The target was a bacterial HPt domain-containing protein.

Target sequence: MTEAYRQELKSYLFSRFNLSDEQMNRMLPELLATLGRYMTNLEEKLKEGDLEQLGRAGHTMKGALLNLGLSQCAEIAYQIEIKGKSGAVDADFTGMVDSMRRLIDNYLE

Starting nanobody (VHH), numbered sequentially along the chain: QVQLVESGGGLVQAEGSLRLSCLVSGDISSFTTFGWYRQAPGKQREFVARITSTDITRYADSVRGRFTISKDNSKKTLYLQMGSLQPEDTAVYYCRLGGGRSYWGQGTQVTVSS

This is the structural model for those sequences.
């Protein structure tokens, strides 16, 4: 993760939650590790083909993304959630999950 | 608790091939991103390639088509197969476990002679 992306996240967490620099240094690695696990789970549910579970994984992902201020990513997660839970078999879930991975890699790499 | 040891570096002629290994001691099940980075003398460390725990790969443009990242979870080893090597690939290569938390290896030198 580049320093620019790190400072973006820190600025958001300070502005929304009033976290000190010390608190952010402790919490940010754990918040990102959780996001990474949720991303892995999302990809696993896509592979398995269970749309309801994929939608539930999208819901979980959305929550973690909103806590980090990643609104663009959270919108994709929301689309996965609602289309997965409704059984929208013609939705491009692979495209949505791939877009999500590409965007969050800036924070996980 | 987690340690990374790179090996397989060395001196190779241009257009040659080399395979790097990164042995991980400890539990890697909590990591979601596994990567290779490199640092040439006088330059910043740069991204080379990564593979996710779900086997999704990404490569820097400068190495796409020439390098292949892979992993063997049973051996706790990350690999970088480097082909068509050029003098510009000369660097210290580092493996990294990422996905929130981050751990780096000590590096292995790759030198490509013209």
């Amino acid at each position: 993760m580049t320093e620019a992306y790190r400072q973006e996240l820190k600025s958001y967490l300070f502005s929304r939650f009033n976290l000190s620099d010390e608190q952010m240094n402790r919490m940010l690695p754990e918040l990102l590790a959780t996001l990474g696990r949720y991303m892995t789970n999302l990809e696993e549910k896509l592979k398995e083909g269970d749309l309801e579970q994929l939608g539930r994984a999208g819901h979980t992902m959305k929550g973690a993304l909103l806590n980090l201020g990643l609104s663009q990513c959270a919108e994709i997660a929301y689309q996965i959630e609602i289309k997965g839970k409704s059984g929208a078999v013609d939705a491009d879930f692979t495209g949505m999950v791939d877009s999500m991975r590409r965007l969050i890699d800036n924070y996980l790499e | 608790q987690v340690q990374l040891v790179e090996s397989g570096g060395g001196l190779v002629q241009a257009e040659g091939s080399l395979r790097l290994s990164c042995l991980v001691s400890g539990d890697i099940s909590s990591f979601t991103t596994f990567g290779w980075y490199r640092q040439a003398p006088g330059k910043q460390r740069e991204f080379v390639a990564r593979i996710t725990s779900t086997d999704i790969t990404r490569y820097a443009d400068s190495v796409r088509g020439r390098f292949t990242i892979s992993k063997d979870n049973s051996k706790k080893t990350l690999y970088l197969q480097m082909g068509s090597l050029q003098p510009e690939d000369t660097a210290v290569y580092y493996c990294r476990l990422g996905g929130g938390r981050s751990y780096w290896g000590q590096g292995t030198q790759v030198t490509v002679s013209s």

All structures and effects on binding described here were computed, not measured in an experiment.

The first design introduced S30N in CDR1, and predicted affinity fell far below that of the starting nanobody, the initial baseline. Binder S30 had made no consistent contact with the target, and with asparagine there the complex could not be modelled reliably. No lost contact explained the drop, and the mutation was set aside.

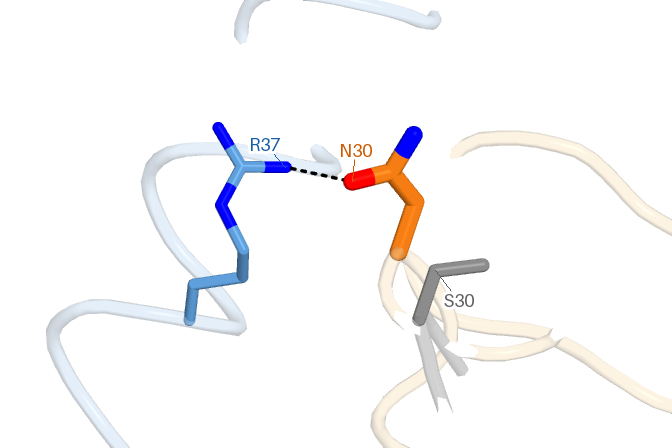
S30N near target R37, with the old side chain in gray, the new one in orange and the target residue in blue. The close-ups each come from a single predicted structure, whose polar contacts are dashed; some don't hold up in repeat predictions, and the text doesn't count them.

R96K, in CDR3, left predicted affinity about where it was. The arginine had hydrogen-bonded to the backbone of target E109, which the shorter lysine only grazed. A new backbone hydrogen bond from binder G100 to target R6 may have offset that loss. The baseline kept R96.

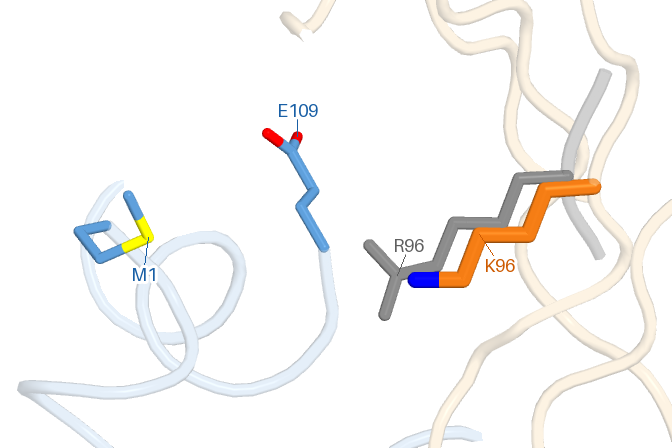
R96K with target M1 and E109.

With I56L in CDR2, the nanobody was predicted to bind more tightly. Isoleucine had rested against target E43, whereas leucine, which branches one carbon farther from the backbone, only brushed target E43 and R101. These lighter contacts did not explain the gain. The design became the baseline.

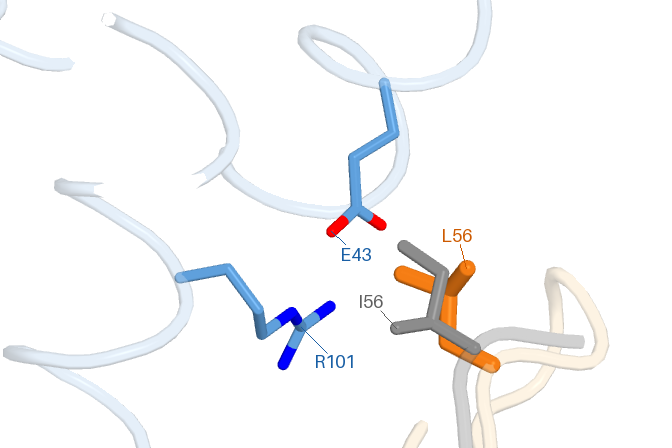
I56L with target E43 and R101.

The CDR3 mutation R101Y was predicted to strengthen binding. Binder R101 had formed a salt bridge with target E30, but also sat near the positive charge of target R37. Tyrosine hydrogen-bonded to E30 and lay against target P29, E30 and A33. The neutral ring probably suited this helical surface because it covered more of it and removed the charge repulsion while keeping a polar link. R101Y was carried forward with I56L.

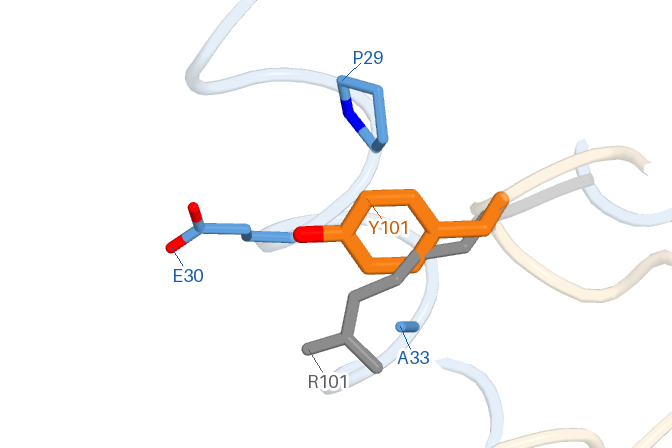
Binder R101Y with target P29, E30 and A33.

Predicted affinity fell sharply with G99V, also in CDR3. The glycine had made a backbone-to-backbone hydrogen bond with target L108, and the valine design had no dependable placement on the target. So close an approach may leave no room for a branched side chain, or may need a loop shape that glycine adopts more easily. G99 stayed.

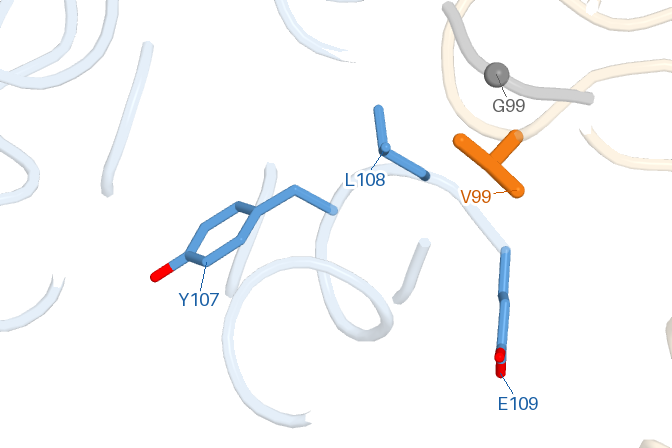
G99V laid onto the earlier design's pose, with target Y107, L108 and E109.

R50W, in CDR2, made a far poorer predicted binder. Although close to the like charge of target R101, binder R50 had formed salt bridges with target D105 and E109. With tryptophan, no convincing complex emerged. A bulky neutral ring cannot pair with those acidic groups as arginine does, which was the likely cause. The baseline was unchanged.

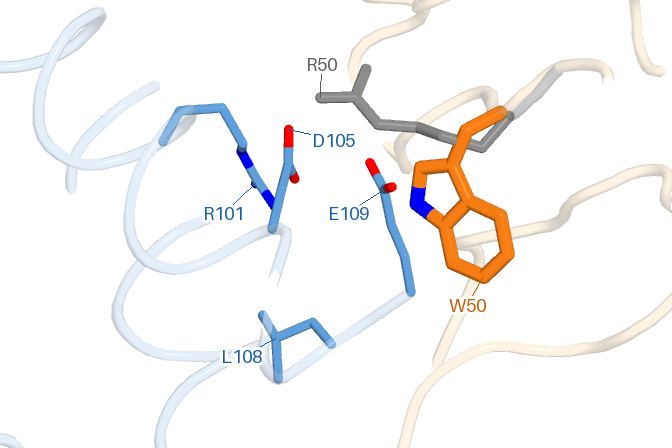
R50W superimposed on the earlier design's pose, with target R101, D105, L108 and E109.

S30N+T33I changed CDR1 in two places, and predicted affinity rose. Binder N30 hydrogen-bonded to target R37. Where binder T33 had only skimmed target L108 and E109, isoleucine settled against L108, a natural hydrophobic pairing. Elsewhere, binder T52 came to rest on target R101, and binder S53 lost its hydrogen bond to target T40.

S30N alone had done badly in the starting nanobody, so either its effect depended on the surrounding sequence or T33I outweighed it. Without a design carrying T33I alone, the credit could not be divided. Both mutations joined the baseline.

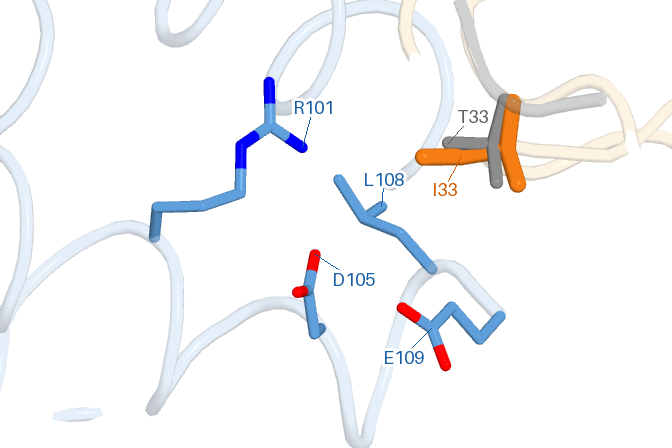
T33I with target R101, D105, L108 and E109.

I33L+S53T was predicted to bind about as tightly as the baseline. Binder L33 kept the contact with target L108 and also reached E109. Binder T53 hydrogen-bonded to target T40, which serine had been barely reaching, while binder T52 lost its contact with target R101. The gains and the loss may have cancelled, and neither mutation was kept.

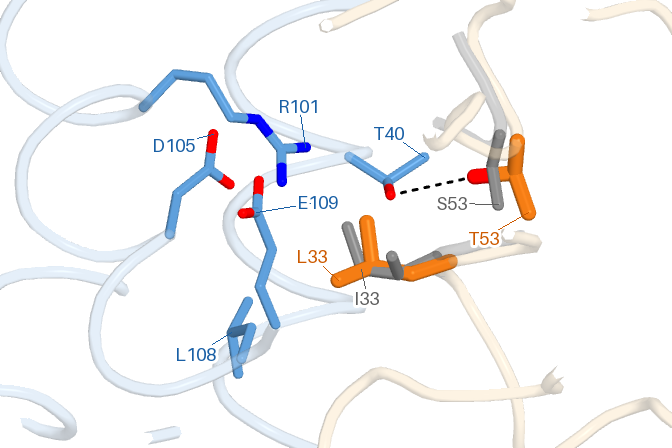
I33L+S53T with target T40, R101, D105, L108 and E109.

Combining S29P+L56I was predicted to weaken binding greatly. Proline lost the faint contact of binder S29 with target R37, and binder I56 leaned on target E43. The CDR1 contacts were rearranged: binder F31 now met target A33, G36 and R37, while binder N30 lost its hydrogen bond to R37 and binder T32 came away from G36 and R37. Proline's constrained backbone may have reshaped the loop, though this design alone could not separate the two mutations. Both were dropped.

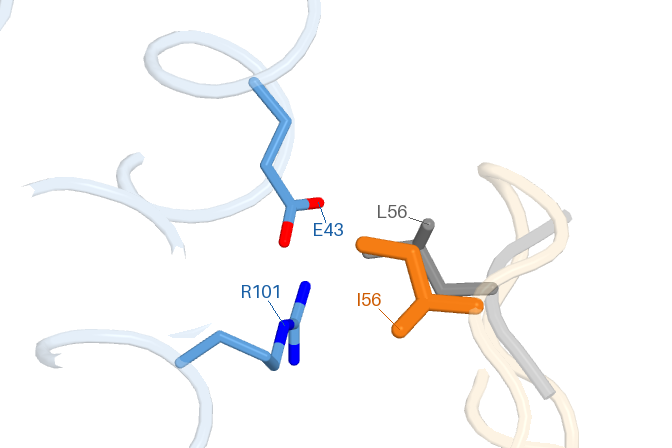
L56I with target E43 and R101.

For T52A+G100W, predicted affinity fell a long way. Binder G100 had lightly touched target P29, L32, A33 and L108. Tryptophan spread across target M1, R6, L9, K10, L28, P29 and L32, with a backbone hydrogen bond to R6, and binder position 52 exchanged target R101 for T40.

The nanobody also shifted on the target. Binder N30 and L56 gained contacts with target E30 and E43, respectively, but the hydrogen bonds from binder N30 to target R37 and from binder T54 to target E43 disappeared, as did the packing of binder R50 against target E109. The large new contact patch apparently did not repay that disruption, although neither mutation was tested alone. The baseline stood.

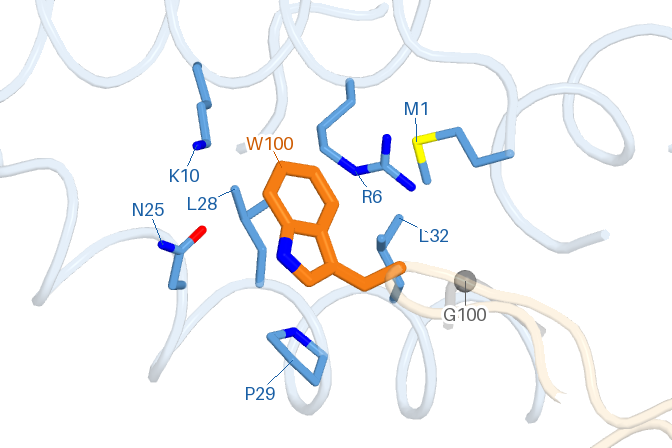
G100W with the old binder laid onto the new pose, showing target M1, R6, K10, N25, L28, P29 and L32.

The R58Y design was predicted to bind much more weakly. Binder R58, in CDR2, had formed a salt bridge with target E109, and the tyrosine variant could not be positioned with confidence. Losing a positive charge beside the target's acidic C-terminal residue was a plausible cause, and R58 was retained.

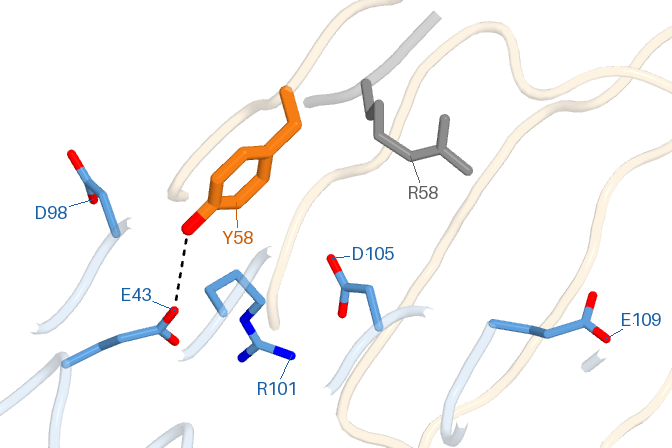
R58Y with target E43, D98, R101, D105 and E109.

T32S, in CDR1, made little difference to predicted affinity. Threonine had lain against target G36 and R37, and serine kept only the G36 contact. The extra methyl group thus seemed to contribute little, with either small side chain fitting over the target's glycine. T32 remained in the baseline.

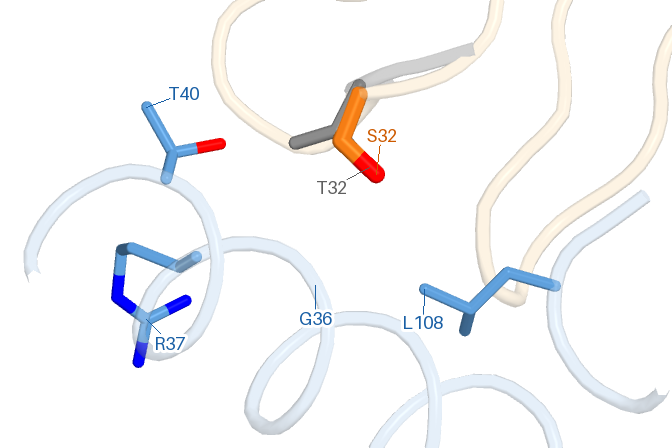
T32S with target G36, R37, T40 and L108.

T54V+Y101R gave a much poorer predicted binder, with no reliable binding mode. Binder T54 had contacted target T40 and E43 and hydrogen-bonded to E43; valine has a similar shape but no hydroxyl. Arginine at binder position 101 removed the ring that had covered target P29, E30 and A33. Either loss could have mattered, and neither mutation was adopted.

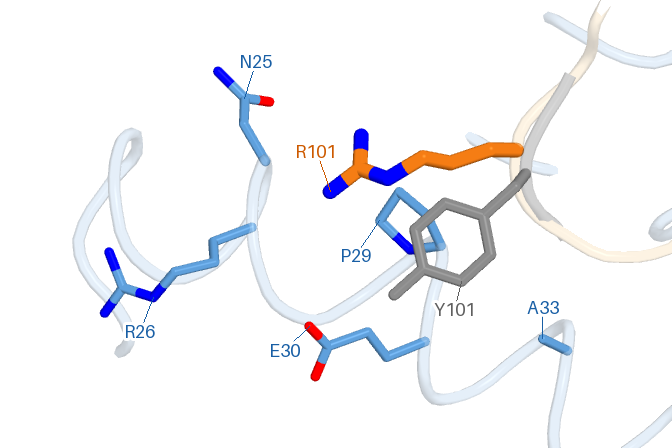
Binder Y101R with target N25, R26, P29, E30 and A33.

On its own, L56I left predicted affinity essentially unchanged. Isoleucine again sat against target E43, replacing leucine's glancing contacts with target E43 and R101. Leucine's earlier advantage therefore did not show in this background. The result also pointed to S29P, alone or in combination, as the source of the drop with S29P+L56I. The baseline kept L56.

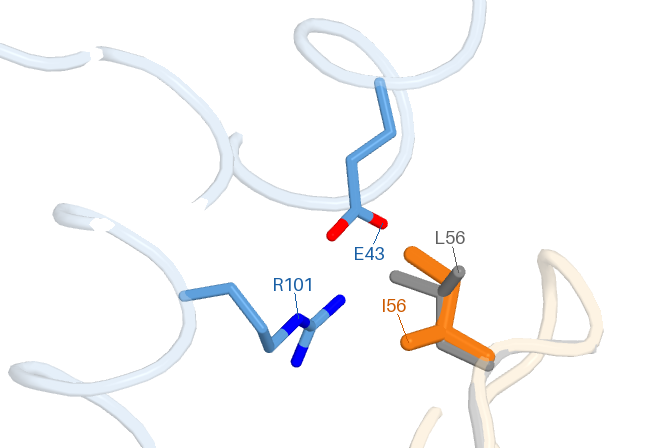
L56I beside target E43 and R101.

Predicted affinity fell steeply with I33R+R58D, and the model found no trustworthy arrangement of the complex. One mutation put a charge where binder I33 had met hydrophobic target L108. The other replaced a salt-bridge partner of target E109 with an acid likely to repel it. Both were chemically plausible causes, their shares were unknown, and the pair was discarded.

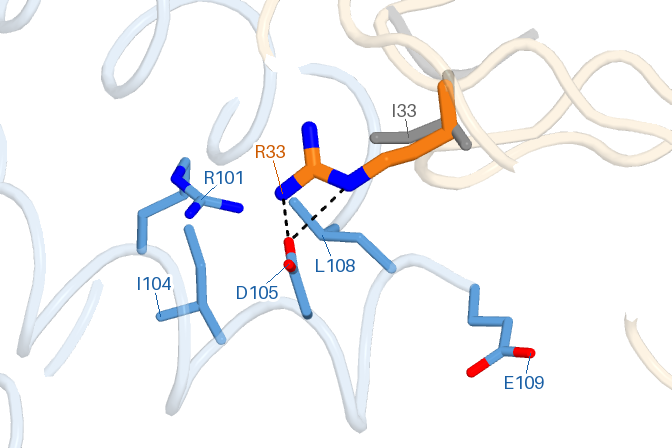
I33R with target R101, I104, D105, L108 and E109.

The T32S+Y101R design was predicted to bind far more weakly. Binder S32 kept its contact with target G36 but not R37. Binder R101 formed a salt bridge with target E30 but lacked tyrosine's packing across P29, E30 and A33. Because T32S alone had been neutral, Y101R was the likely cause, suggesting that covering this patch mattered more than pairing with its charge. The baseline did not change.

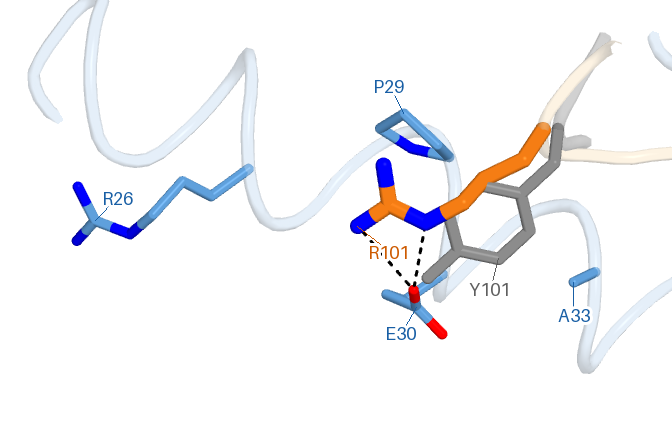
Binder Y101R with target R26, P29, E30 and A33.

R50S+R58K was predicted to weaken binding severely, leaving the nanobody's placement uncertain. Serine could not replace the salt bridges from binder R50 to target D105 and E109. Lysine kept the charge at binder position 58, but not the guanidinium group that had paired with E109. Since the mutations came together, whether lysine alone would serve remained open. Neither was kept.

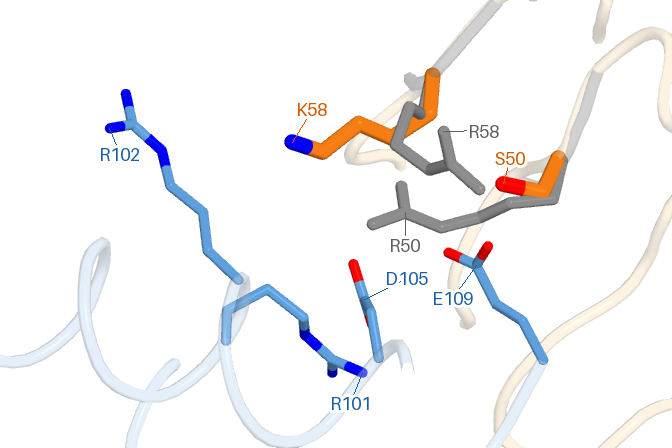
R50S+R58K laid onto the earlier design's pose, with target R101, R102, D105 and E109.

The best design overall carried S30N+T33I+I56L+R101Y. It was a far better predicted binder than the starting nanobody, and its interface was modelled with confidence.

Final sequence: QVQLVESGGGLVQAEGSLRLSCLVSGDISNFTIFGWYRQAPGKQREFVARITSTDLTRYADSVRGRFTISKDNSKKTLYLQMGSLQPEDTAVYYCRLGGGYSYWGQGTQVTVSS

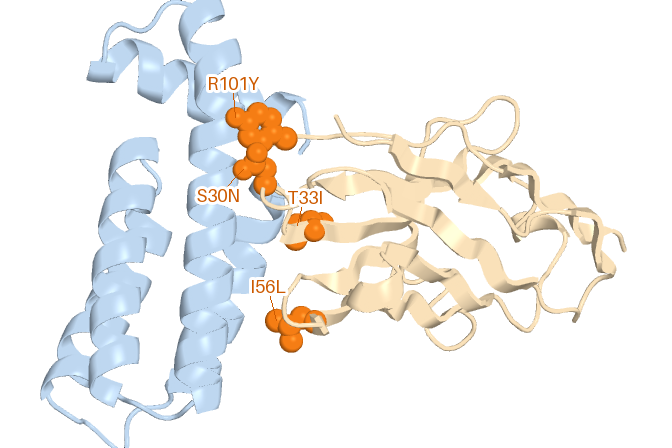
The whole final complex, with the target in pale blue, the binder in pale orange and side chains that differ from the start as orange spheres.

Against this target, the predictions favored arginines at binder positions 50 and 58, facing the acidic patch of target D105 and E109, and tyrosine at binder position 101, covering target P29, E30 and A33. They favored glycine at binder position 99, whose backbone hydrogen-bonded to those of target A33 and L108 in the final model. The best design also placed an aliphatic side chain at binder position 33 against target L108, a small one at 32 over target G36, and hydrogen-bonding N30 and T54 opposite target R37 and E43, although the benefits of I33, N30 and T54 were never isolated. Binder position 56 accepted leucine or isoleucine in the final background.

The predictions disfavored replacing binder R50 or R58, putting valine at 99, or returning to arginine at 101. Proline at binder position 29 and tryptophan at 100 were also suspect, each having appeared in a double mutant that gained new contacts at the expense of established hydrogen bonds.